Student: A target lysine meets both a glutamate and a serine from the starting nanobody's CDR3. The target is an RHS repeat domain-containing protein from Acinetobacter: MVKSQTYNAFGEIISETDGNGNTSSLSYNTMGKLTKKVLPTVDIRKSDGTVVQGTPTLEYGYDLSGRLLTSKDANGNINKQSYLNGRNLETGDWLVEKETHADTGEVSNLYDVYGNLIEQSNALGVKTGYSYDINGNLIQI

The nanobody, numbered sequentially, starts as: QVQLQESGGGLVQPGGSLRLSCAASGTIHRILDTGWYRQAPGKERELVASIFSGGRIIYAESVEGRFTISRDNVKNTLYLQMNSLKPEDTAMYYCRDELDSSWGQGTQVTVSS

Tutor: That is Lys37. Every structure and binding outcome here is computed, not measured. Each round's replacements alter the incumbent, the best nanobody so far, and the partners we name are the target's.

Student: Round one puts asparagine in place of His29, isoleucine in place of Leu32 and threonine in place of Ser53. His29 rests on Leu68, Leu32 grazes it, and Ser53's backbone hydrogen-bonds to Asn79. Tighter or looser?

Tutor: Far looser, by prediction. No reliable pose emerges, so contacts cannot identify a culprit.

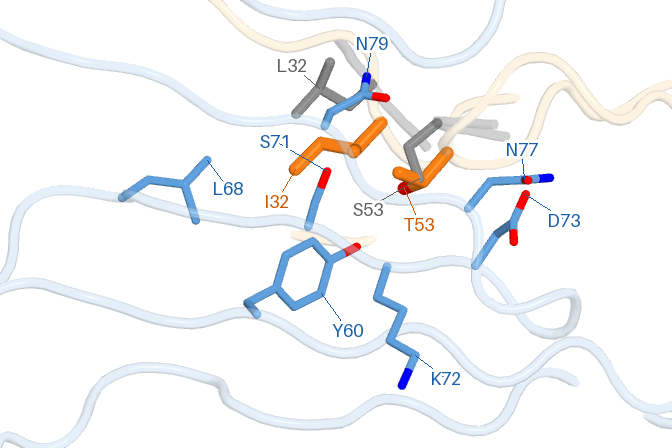
Positions 32 and 53 near target Leu68 and Asn79, with old side chains gray, new ones orange and target residues blue. Dashes in these pictures mark polar contacts in a single prediction; the text follows the consensus of the predictions, so the two can differ.

Student: How would leucine in place of Gly26, isoleucine in place of Leu32 and glutamate in place of Leu99 change the interaction? Gly26 has no steady partner; Leu99 packs against Leu34 and Tyr60.

Tutor: They are expected to weaken it greatly, leaving the pose uncertain. A charge may suit that hydrophobic patch poorly.

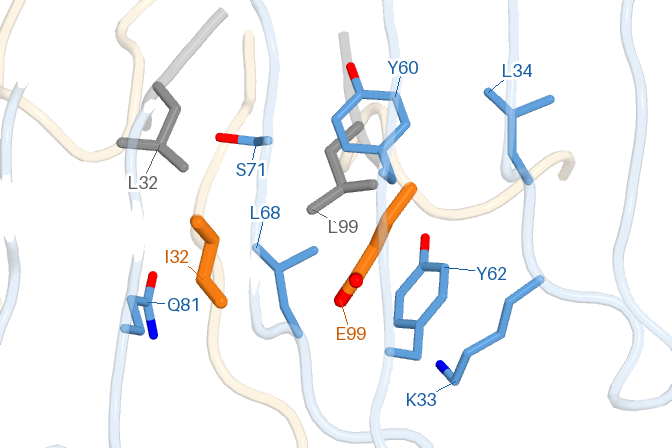
Glu99 and Ile32 near target Leu34, Tyr60 and Leu68.

Student: Take leucine in place of both His29 and Ile31, alanine in place of Ile57 and phenylalanine in place of Asp100. Only His29 has a steady partner, Leu68. What happens to the bound state?

Tutor: It is predicted to be severely destabilised, with no dependable pose to explain why.

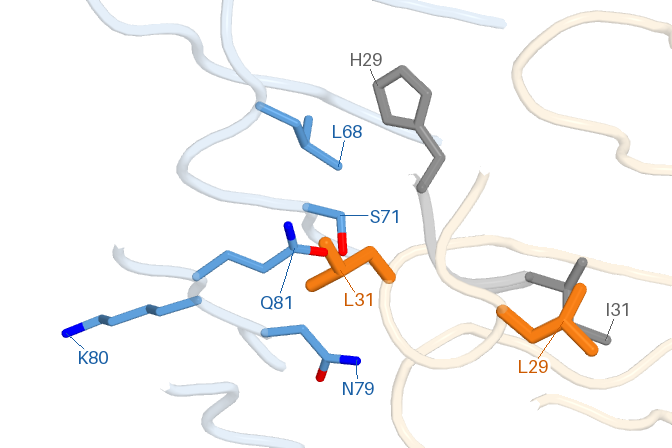
Leu29 and Leu31 near target Leu68 and Gln81.

Student: Now phenylalanine in place of His29, tyrosine in place of Gly54, asparagine in place of Arg96 and tryptophan in place of Ser101. Gly54's backbone bonds to Asp73, Arg96 pairs with Glu16, and Ser101 bonds to Lys37. Do they affect binding?

Tutor: Yes, they weaken predicted binding, and the pose is unclear. Lost polar bonds or added bulk could be responsible.

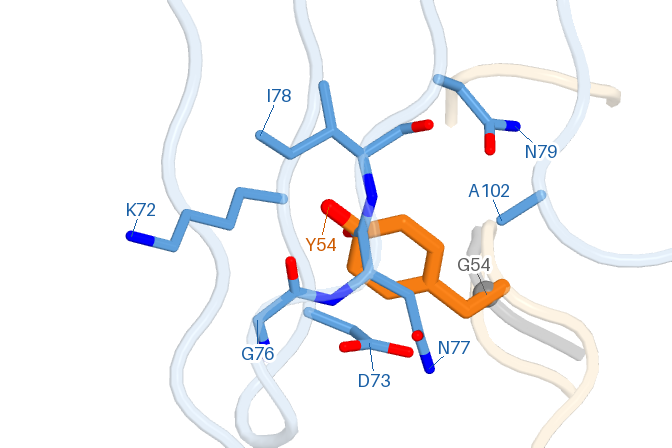
Tyr54 near target Asp73 and Asn77.

Student: Tighter or looser with arginine in place of Ile28, serine in place of Arg56 and leucine in place of Ile58? Ile28 lies against Tyr83, Asp93, Trp94 and Val96, Arg56 against Ile44, and Ile58 against Val42.

Tutor: Tighter, as modelled, making this the incumbent. Ser56 hydrogen-bonds to Asp73, Asn75 and Asn77, Leu58 covers Val42 and Ile44, and Arg28 merely brushes the target. A small hydroxyl plausibly suits that polar cluster, though no replacement is isolated.

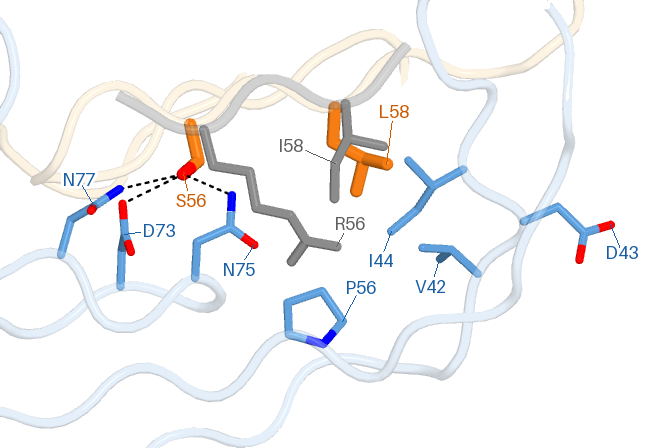
Ser56 and Leu58 near target Ile44, Asp73, Asn75 and Asn77.

Student: How would isoleucine in place of Arg28, arginine in place of both Ser53 and Ser56, and leucine in place of Arg96 change the interaction? Ser53 bonds to Ser71 and Asn79, Ser56 to that cluster, and Arg96 to Glu16.

Tutor: They would weaken it greatly, says the prediction, which settles on no pose. Long arginines may not reproduce the serines' close bonds, and leucine cannot form a salt bridge.

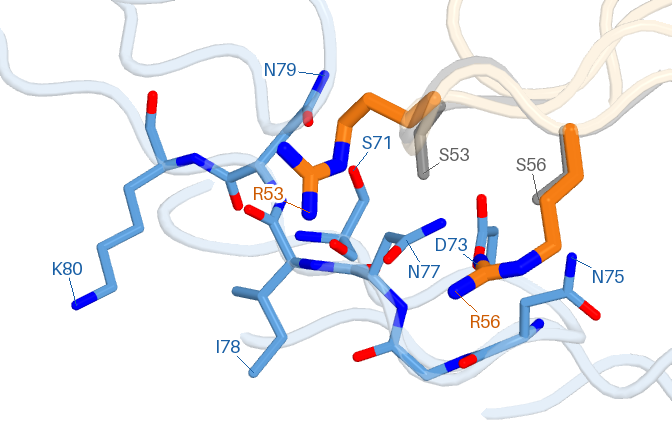
Arg53 and Arg56 near target Ser71, Asp73 and Asn79.

Student: Consider phenylalanine in place of Leu32, aspartate in place of Ser56 and isoleucine in place of Leu58. Leu32 skims Leu68, Ser56 holds the cluster, and Leu58 covers Val42 and Ile44. How does the bound state fare?

Tutor: It is essentially unaltered in the model, so the incumbent stays. Asp56 bonds to Asn75 and gains a salt bridge with Lys46, perhaps offset by negative Asp73 nearby. Ile58 keeps only Val42, and Phe32 has no steady contact.

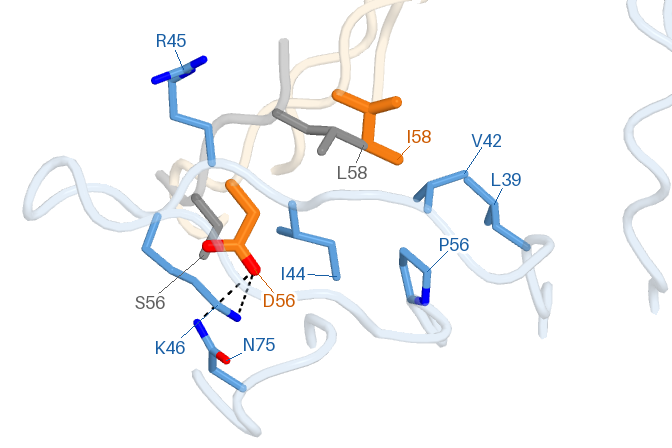
Asp56 and Ile58 near target Val42, Lys46 and Asn75.

Student: Does glutamine in place of Ile57, which has no lasting contact, do anything to binding?

Tutor: Yes, it greatly strengthens predicted binding and is carried forward. The pose shifts: Gln57's backbone bonds to Asn75, and the nanobody's Phe52 trades Leu39 for Ala74. Since the new bond uses backbone, the side chain probably helps indirectly, perhaps by letting CDR2 settle differently.

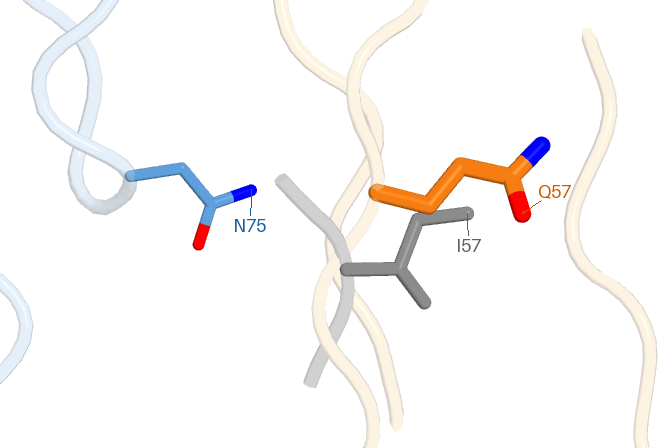
Gln57 beside target Asn75.

Student: Next come leucine in place of Ile31, isoleucine in place of Leu32, threonine in place of Ser53 and glutamate in place of Tyr59. Ile31 is free of the target, Leu32 grazes Leu68, Ser53 bonds to Asn79, and Tyr59 brushes Asp43 and Ile44. Tighter or looser?

Tutor: Tighter, computationally, giving a new incumbent. Ile32 packs against Leu68, Thr53 against Asn79, and Glu59 bonds backbone to backbone with Arg45; Leu31 stays free. Closer packing and that bond may help. Leu31, Ile32 and Thr53 all appeared in earlier losing variants, so their context evidently matters.

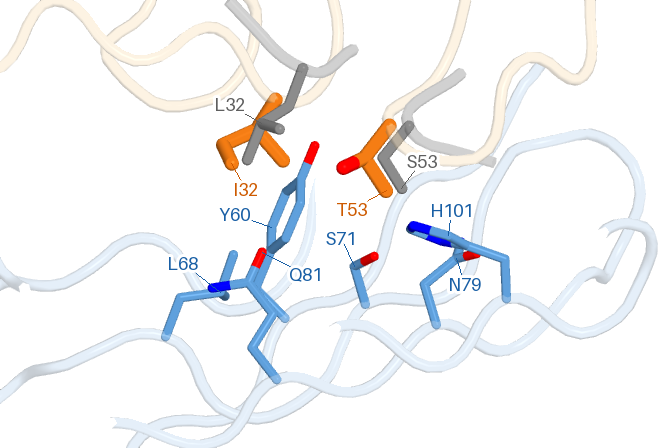
Ile32 and Thr53 near target Leu68 and Asn79.

Student: How would proline in place of Arg30, isoleucine in place of Phe52 and arginine in place of Ser56 change the interaction? Arg30 holds Gln81, Val96 and Glu99; Phe52 lies on Leu58, Asp73 and Ala74; Ser56 bonds to Asn75 and Asn77.

Tutor: They would sharply weaken the modelled interaction, leaving no trustworthy pose. Losing a salt bridge, a broad ring or the serine's bonds could each contribute.

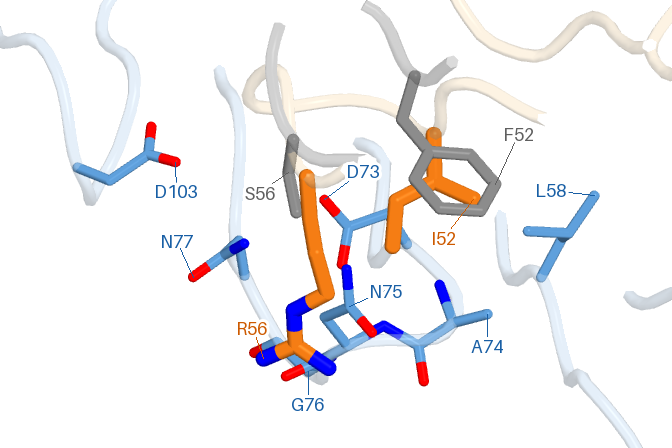
Ile52 and Arg56 near target Leu58, Ala74 and Asn75.

Student: His29 now only grazes Asp93. How does asparagine in place of His29, alone, affect the bound state?

Tutor: It is computed to be about as stable, and the incumbent stands. Asn29 packs against Asp93 and bonds to Trp94's backbone, so extra contacts need not bring a gain.

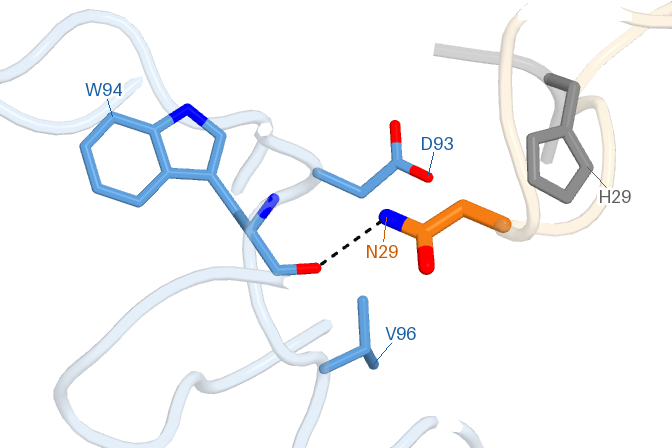
Asn29 near target Asp93 and Trp94.

Student: Does asparagine in place of Ser56, the partner of Asn75 and Asn77, do anything?

Tutor: Not really; it is predicted neutral, and serine stays. Asn56 keeps those bonds and reaches Asp103, suggesting that either compact polar group serves.

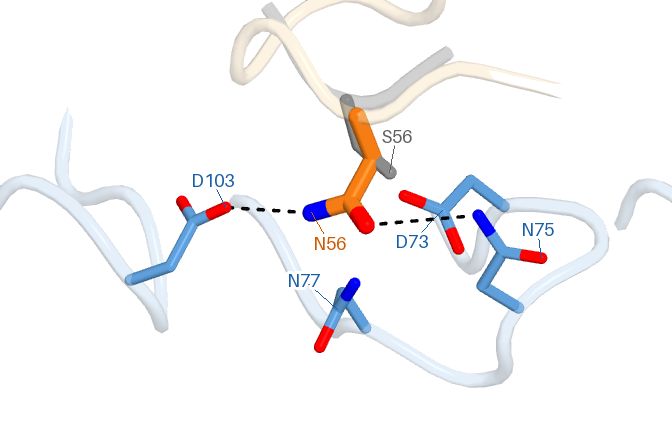
Asn56 near target Asn75, Asn77 and Asp103.

Student: Tighter or looser with phenylalanine in place of Leu58, lysine in place of Glu98 and isoleucine in place of Leu99? Leu58 contacts Ile44 and Pro56, Glu98 pairs with Lys37, and Leu99 rests on Tyr60.

Tutor: Much looser in the prediction, without a credible pose. A positive charge facing Lys37 is the natural suspect, though it is not tested alone.

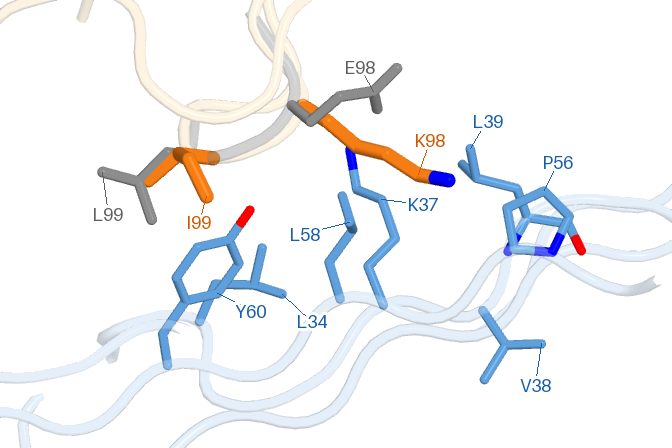
Lys98 and Ile99 near target Lys37 and Tyr60.

Student: How would glutamate in place of Asp33, alanine in place of Thr53 and arginine in place of Ser56 change the interaction? They replace partners of Tyr60, Asn79 and the Asn75–Asn77 pair, respectively.

Tutor: They are expected to weaken it severely, with the pose unresolved. Every return to Arg56 fares badly, but always alongside other replacements, and the starting design accommodates it.

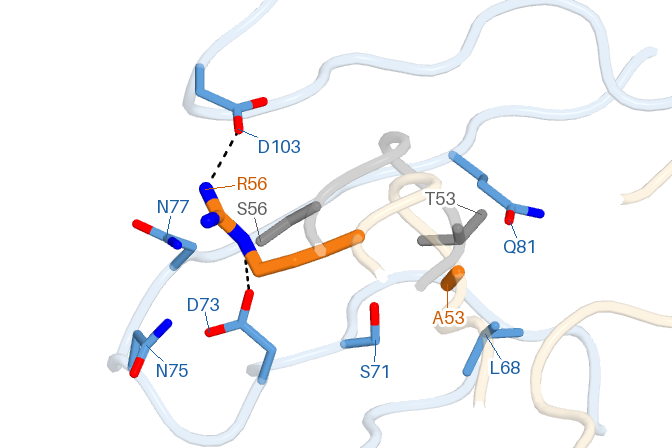
Ala53 and Arg56 near target Ser71, Asn75 and Asn77.

Student: And the bound state with methionine in place of Thr34, which has no steady partner?

Tutor: Practically unaltered, by prediction, so threonine stays. Met34 also makes no stable contact, though the nanobody's Glu44 loses its bond to Gly19's backbone.

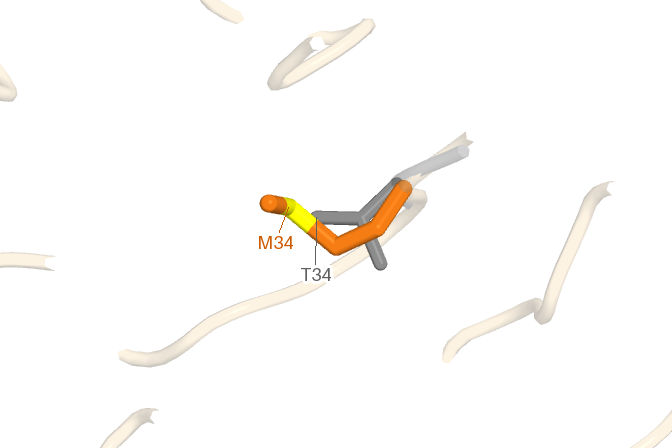
Met34, with no target residue close enough to draw.

Student: Which design is best overall?

Tutor: The round-nine incumbent, predicted to bind far better than the start, with a confidently modelled interface. It carries Arg28, Leu31, Ile32, Thr53, Ser56, Gln57, Leu58 and Glu59: QVQLQESGGGLVQPGGSLRLSCAASGTRHRLIDTGWYRQAPGKERELVASIFTGGSQLEAESVEGRFTISRDNVKNTLYLQMNSLKPEDTAMYYCRDELDSSWGQGTQVTVSS

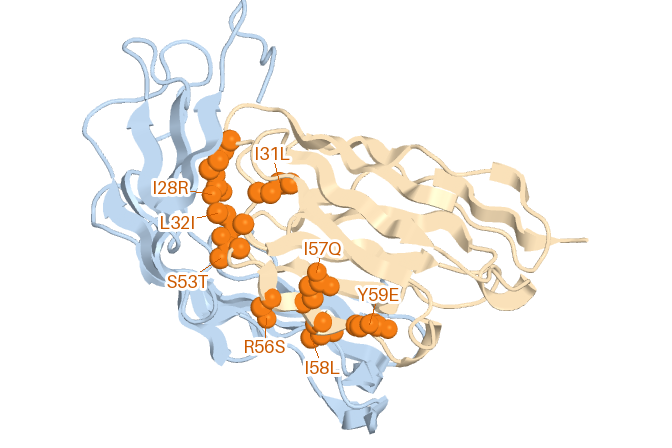
The final complex, target pale blue and nanobody pale orange, with side chains differing from the start as orange spheres.

Student: What does this target want?

Tutor: The predictions favor complementary charges: nanobody Arg30 against Glu99, Arg96 against Glu16, Glu61 against Arg45, and Glu98, supported by Ser101, against Lys37. They favor hydrophobic packing, with nanobody Phe52 on Leu58 and Ala74, Ile32 on Leu68, and Leu58 on Ile44 and Pro56. The target's Tyr60 takes Leu99 alongside a hydrogen bond from Asp33.

In CDR2, they favor a compact polar residue at 56 facing Asn75 and Asn77, with backbone bonds from 57 and 59. Glutamine at 57 is the only gain isolated to one replacement. They argue against arginine at 56, charge at 99 and disrupted salt bridges, though those cautions all rest on combined replacements.